# Reshaping a minibinder against a CRM domain-containing protein

The target, a CRM domain-containing protein from Leptotrichiaceae: MNSKERNFLRKRAHGLEPVVRVGKEGLTDMVIESIKSYIEKNELMKVKLLQNSLEDVNIELINEIETKAKCFFVGSVGKVMIFFKEKRDKNKLGEITKEFIEFKKKWREINE

The starting binder, an 80-residue minibinder: SFKEDLEEIKKGMKKYKKFVEEKGKTDEDLKHLYEKLESAYDWFRDPYKKGPEPSESLNFTSQDALSSLELFLKRVREVQ

Predicted structure:
Amino acid sequence: MNSKERNFLRKRAHGLEPVVRVGKEGLTDMVIESIKSYIEKNELMKVKLLQNSLEDVNIELINEIETKAKCFFVGSVGKVMIFFKEKRDKNKLGEITKEFIEFKKKWREINE
Amino acid sequence: SFKEDLEEIKKGMKKYKKFVEEKGKTDEDLKHLYEKLESAYDWFRDPYKKGPEPSESLNFTSQDALSSLELFLKRVREVQ
Repeated sequence: MNSKERNFLRKRAHGLEPVVRVGKEGLTDMVIESIKSYIEKNELMKVKLLQNSLEDVNIELINEIETKAKCFFVGSVGKVMIFFKEKRDKNKLGEITKEFIEFKKKWREINE
Repeated sequence: SFKEDLEEIKKGMKKYKKFVEEKGKTDEDLKHLYEKLESAYDWFRDPYKKGPEPSESLNFTSQDALSSLELFLKRVREVQ
């Protein structure tokens, strides 16, 4: 996923509310499962580190979420991270996956 | 050096592309780690080239991209 694709998804994430919050306990198995379950259905989500979290947004945290929840980091604003998971089943594509595929085709045409 | 790290990652991606295309059909972890490596390579190589500024809260380094390569290669060794 390149910077243009990430920017498209960040822009699409405007107006979304954080649906999973990470507090003092960090990335528990329950938090990871919540992220994995939500993003599989909804494709694009925000995850927020609460004020009293022991961490700021960092690469190790992002890598753990990406690896364990099988998703991809799009970007962050302060303590809010944005993740995306493209749906693979062509018969069950969500609206965001359809928009993302169309964006990639249009971008390829402009740069080829 | 950054240039050497970038070439190592690129060579790894090319070397295992066909392996992942076949084995990734039944090994979702392998497929995911390869795609994650591709994303890390794109961040490391050129975070600014094709759009607005990268995330202000993050500084990608060659170490972060090499970490993704190491995770991917570990999975390759497990499934060979």

The site spans the target's N-terminal region around Arg6, a helix bearing Ile59, Ile62, Asn63 and Glu66, and strand residues Phe72 to Ser76, with Lys70 and Arg88 in nearby loops. The binder meets it with helix 2, helix 3 and the loop between them. All structures and outcomes here are computed, not measured. Each variant is built on the current lead, initially the starting binder, and compared with it.

## Helix 2 and the approach to helix 3

The Lys36Gly/Leu58Ile variant is predicted to bind less tightly than the current lead. Binder Lys36, on helix 2, hydrogen-bonds to target Asn63 and forms a salt bridge with Glu66, while binder Leu58, on helix 3, rests against target Ile59, Ile62 and Phe73. The variant cannot be placed reliably, and the two substitutions' effects cannot be separated.

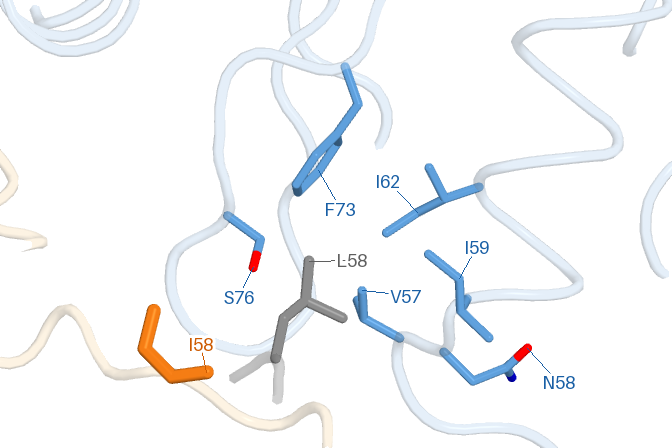
Leu58Ile near target Ile59, Ile62 and Phe73, with the old side chain gray, the new one orange and target residues blue. These views use one predicted model apiece and draw its polar contacts as dashes; the discussion ignores those that don't recur across predictions.

With Ser39Ile and Ser57Trp, the modelled hold is far looser. Binder Ser39, on helix 2, only grazes target Met1 and Arg6, and Ser57, in the binder's loop, hydrogen-bonds to target Ser76. Losing that bond or adding bulk could be responsible, but there is no dependable pose to tell us.

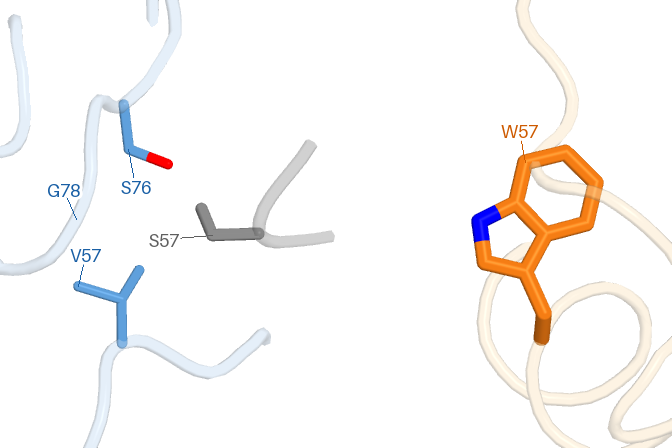
Ser57Trp, laid onto the lead's pose, near target Val57, Ser76 and Gly78.

The binder bearing Lys36Tyr is predicted to underperform the current lead. Its placement is uncertain, but a neutral ring cannot reproduce lysine's charge pairing with target Glu66.

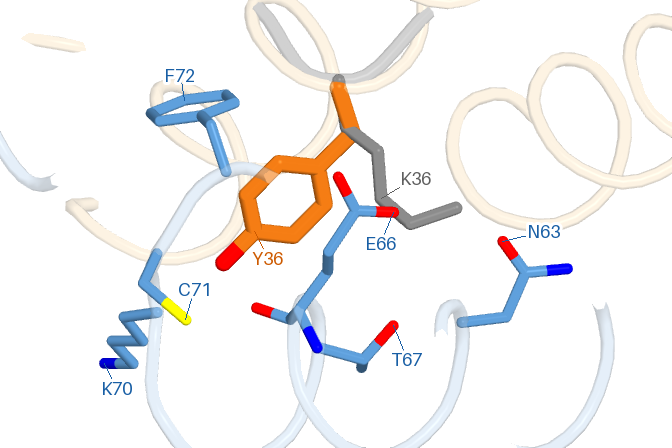
Lys36Tyr, laid onto the lead's pose, near target Asn63, Glu66 and Phe72.

The Lys36Ser form is expected to grip far less tightly, again without a trustworthy pose. Serine lacks both the charge and the long aliphatic stem that lies against target Asn63 and Glu66, which may be why it fares worse than tyrosine.

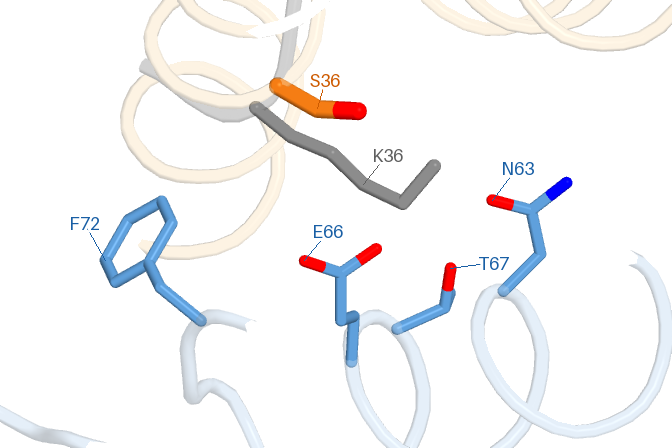
Lys36Ser, laid onto the lead's pose, near target Asn63, Glu66 and Thr67.

## Around target Phe72

His32Phe brings a large gain in predicted affinity. On binder helix 2, histidine hydrogen-bonds to the backbone of target Glu66 and touches Lys70, Cys71 and Phe72. Phenylalanine gives up the bond and settles against target Thr67, Lys70 and Phe72. The pose shifts: binder Asp42 gains a salt bridge to target Arg6 and a hydrogen bond to the Ser3 backbone, while binder Lys36 loses some packing. The benefit may therefore come from reseating the binder as well as from the nonpolar ring. This variant becomes the current lead.

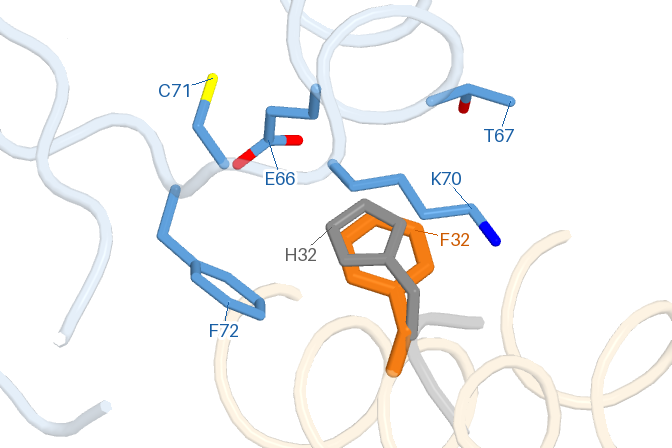
His32Phe beside target Thr67, Lys70 and Phe72.

Checked in silico, Glu35Asp looks like a wash. The shorter acid on helix 2 still touches target Phe72 but loses the salt bridge to Arg88, suggesting that this ion pair contributes little.

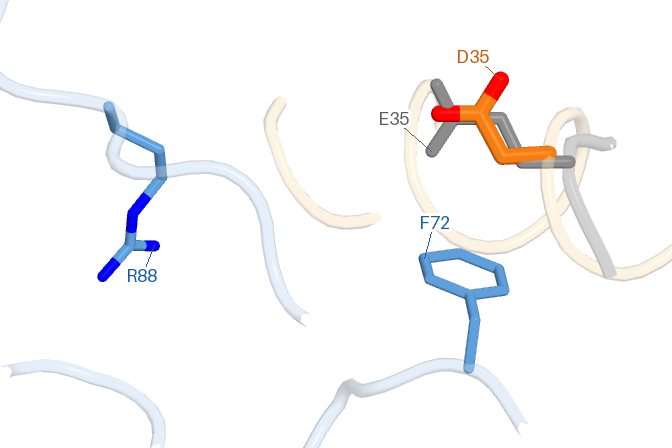
Glu35Asp with target Phe72 and Arg88.

## The loop and helix 3

The Glu53His variant is predicted to bind about as tightly as the current lead. Neither side chain at this loop position makes a lasting target contact in this pose.

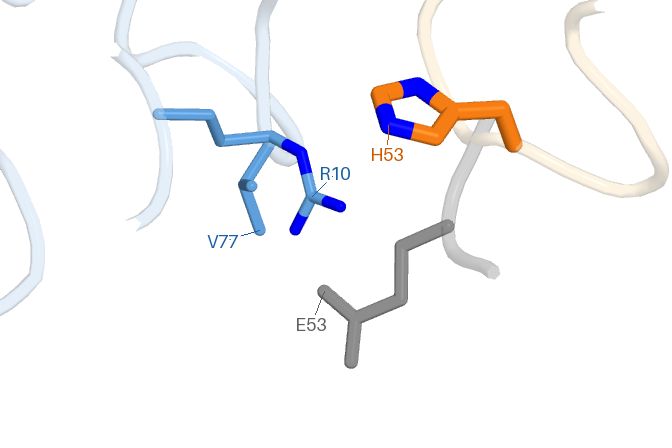
Glu53His with target Arg10 and Val77.

With Asp64Trp, the computed hold is far tighter. Aspartate on helix 3 touches only target Ile59. Tryptophan covers target Ile59, Ile62 and Phe73 and hydrogen-bonds with Asn63 and Glu66. A large ring plausibly suits this hydrophobic patch much better than a carboxylate, which is costly to take out of water. The pose shifts again, restoring binder Lys36's packing against target Asn63 and Glu66. Trp64 joins Phe32 in the current lead.

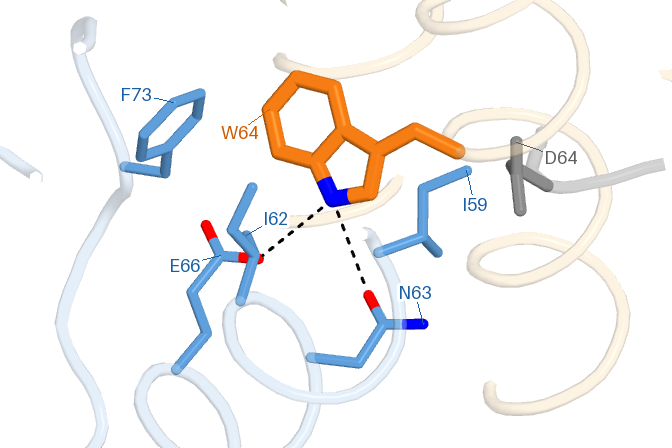
Asp64Trp among target Ile59, Ile62, Asn63, Glu66 and Phe73.

## Along the face of helix 2

The binder bearing Trp43Tyr is predicted to fall short of the current lead. Tryptophan lies against target Arg6, Phe73 and Val74, whereas tyrosine, in a shifted pose, only brushes the target's N-terminal region. The larger indole seems necessary to keep contact with the strand.

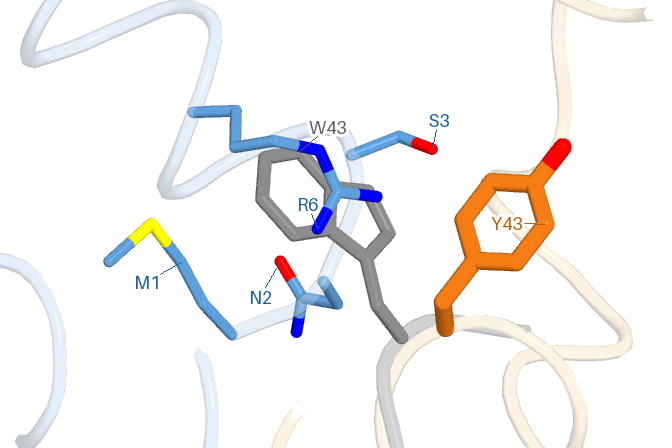
Trp43Tyr, with the earlier binder laid onto the new pose, near target Met1, Asn2, Ser3 and Arg6.

The Phe32His form, a reversion, is expected to grip about as tightly as the current lead. Histidine keeps the packing with target Lys70, Cys71 and Phe72, and trades contact with Thr67 for hydrogen bonds to the Glu66 and Cys71 backbones. Phenylalanine's earlier advantage apparently depends on context, perhaps mattering less once binder Trp64 helps set the pose. The lead keeps Phe32.

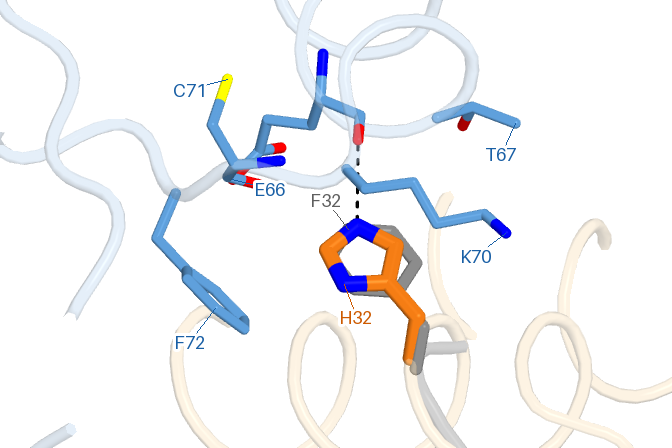
Phe32His beside target Glu66, Lys70, Cys71 and Phe72.

Ser39Asp gives essentially no change in predicted affinity. Where serine hardly reaches the target, aspartate pairs with target Arg6, hydrogen-bonds to the Met1 backbone and touches Phe72. However, it approaches the like charge of target Glu66, and binder Asp42 loses its own bridge to target Arg6, so gains and losses may cancel.

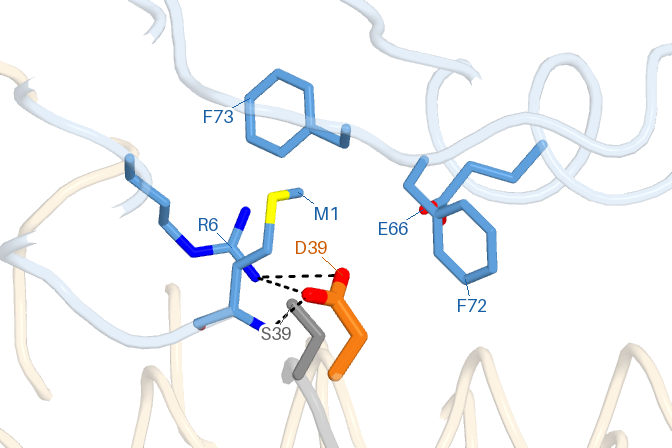
Ser39Asp among target Met1, Arg6, Glu66 and Phe72.

In silico, Lys36Arg looks like a downgrade. Arginine preserves the hydrogen bond to target Asn63 and the bridge to Glu66, but binder positions 32 and 36 both lose contact with target Thr67, and binder Trp64 loses its bond to target Asn63. Charge alone seems insufficient, and lysine's slimmer shape probably matters too.

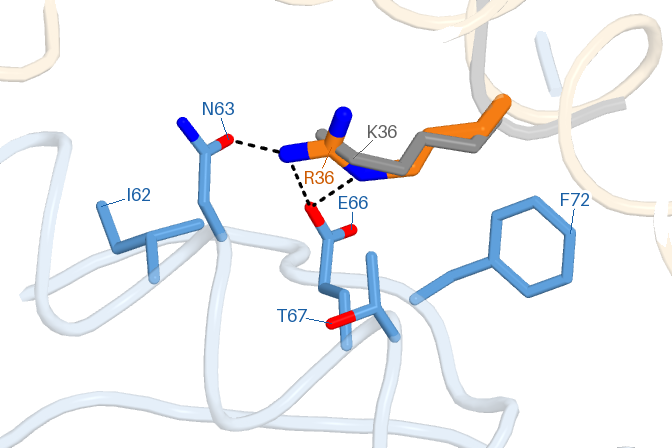
Lys36Arg beside target Asn63, Glu66 and Thr67.

## Charged positions in the loop and helix 2

The Glu53Ser variant is predicted to bind less tightly than the current lead. In the lead's present pose, binder Glu53 lies against target Ser76 and Val77 and hydrogen-bonds to the Gly78 backbone. Serine merely skims target Ser76 and is probably too short. A position that was idle before Asp64Trp now appears to contribute.

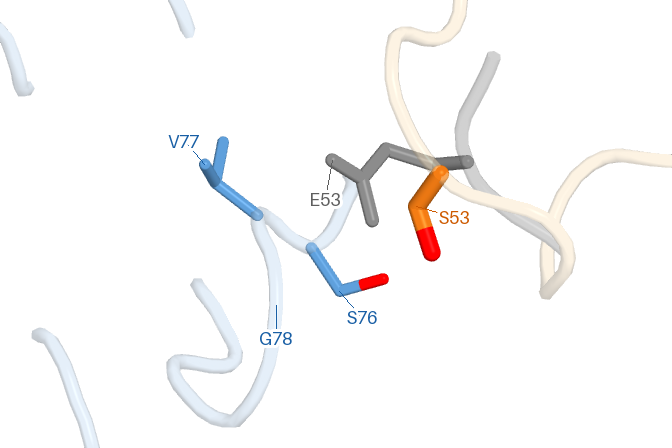
Glu53Ser beside target Ser76, Val77 and Gly78.

With Lys31Gln, the modelled hold is neither tighter nor looser. Binder Lys31, on helix 2, sits near the like charge of target Arg88 in the starting design, but here neither lysine nor glutamine engages the target consistently, so there may be little repulsion to relieve.

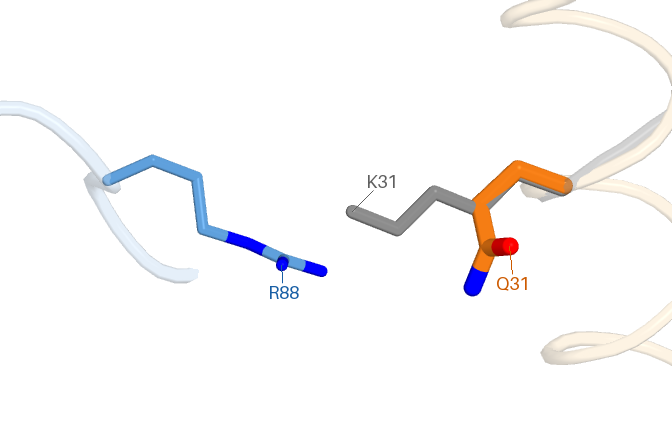
Lys31Gln with target Arg88.

The binder bearing Glu35Asp, now alongside Trp64, is predicted to perform like the current lead. Again the contact with target Phe72 survives and the Arg88 bridge goes, while binder Asp46 and Lys49 pick up contacts with target Ser3. The lead retains Glu35.

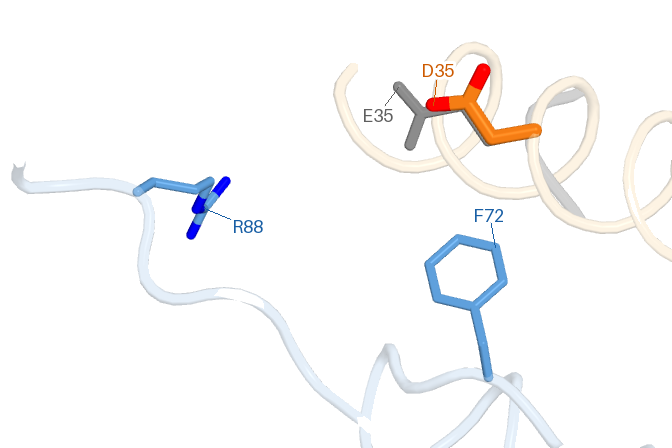
Glu35Asp near target Phe72 and Arg88.

## Around target Phe73

The Ser39Tyr/Trp64Phe form is predicted to grip more tightly, and becomes the current lead. Binder Tyr39 reaches surface that serine only grazes, packing against target Met1, Phe72 and Phe73 and hydrogen-bonding to the Phe73 backbone. Binder Phe64 touches target Ile62 and Glu66, giving up tryptophan's hydrogen bonds and its contacts with target Ile59 and Phe73. The binder's loop also gains contacts with target Ser3 and Arg10. It is tempting to credit the tyrosine, but neither substitution is tested alone, so the gain belongs to the pair.

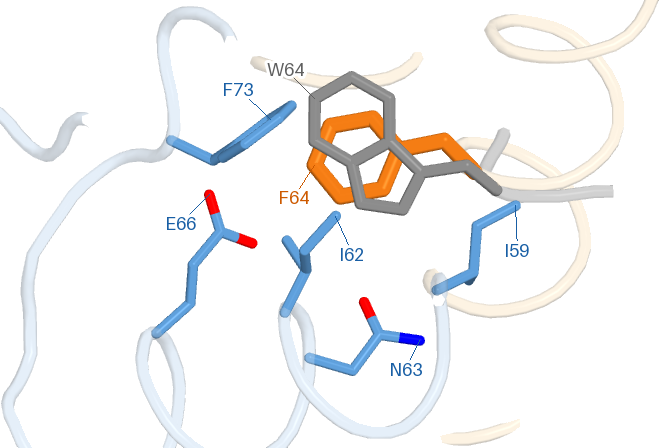
Trp64Phe among target Ile59, Ile62, Asn63, Glu66 and Phe73.

## What this surface asks of a binder

The best design overall carries His32Phe, Ser39Tyr and Asp64Phe relative to the start. It is predicted to bind far better, with a confidently modelled interface.

Its sequence: SFKEDLEEIKKGMKKYKKFVEEKGKTDEDLKFLYEKLEYAYDWFRDPYKKGPEPSESLNFTSQFALSSLELFLKRVREVQ

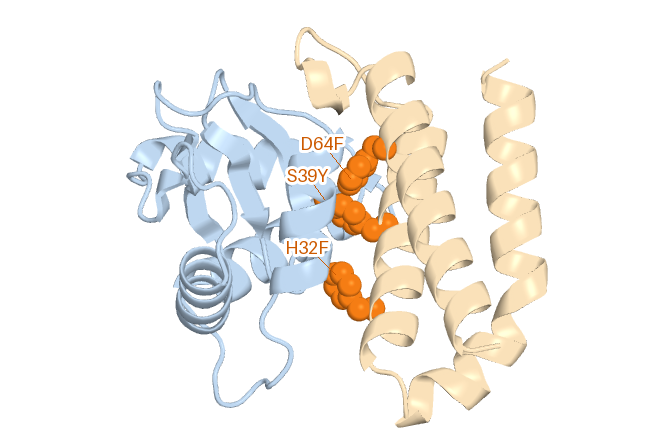
The final complex, target pale blue and binder pale orange, with side chains that differ from the start as orange spheres.

The predictions favor aromatic side chains across the target's Phe72 to Val74 strand and the neighboring helix. At binder position 43 they prefer tryptophan to tyrosine. At 64 they prefer tryptophan to aspartate, and better still is phenylalanine paired with Tyr39. At 32 they favor phenylalanine, though histidine does as well alongside Trp64. In the final model, binder Phe60 covers target Ile59, Ile62 and Phe73.

Among polar positions, the predictions favor lysine at binder position 36, facing target Asn63 and Glu66, and glutamate over serine at 53, which ends up paired with target Arg10. Binder positions 31 and 35 tolerate the substitutions tried. The changes to avoid, on these predictions, are replacing Lys36, even with arginine, shrinking Trp43, shortening Glu53 once it reaches the target, and combining Ile39 with Trp57.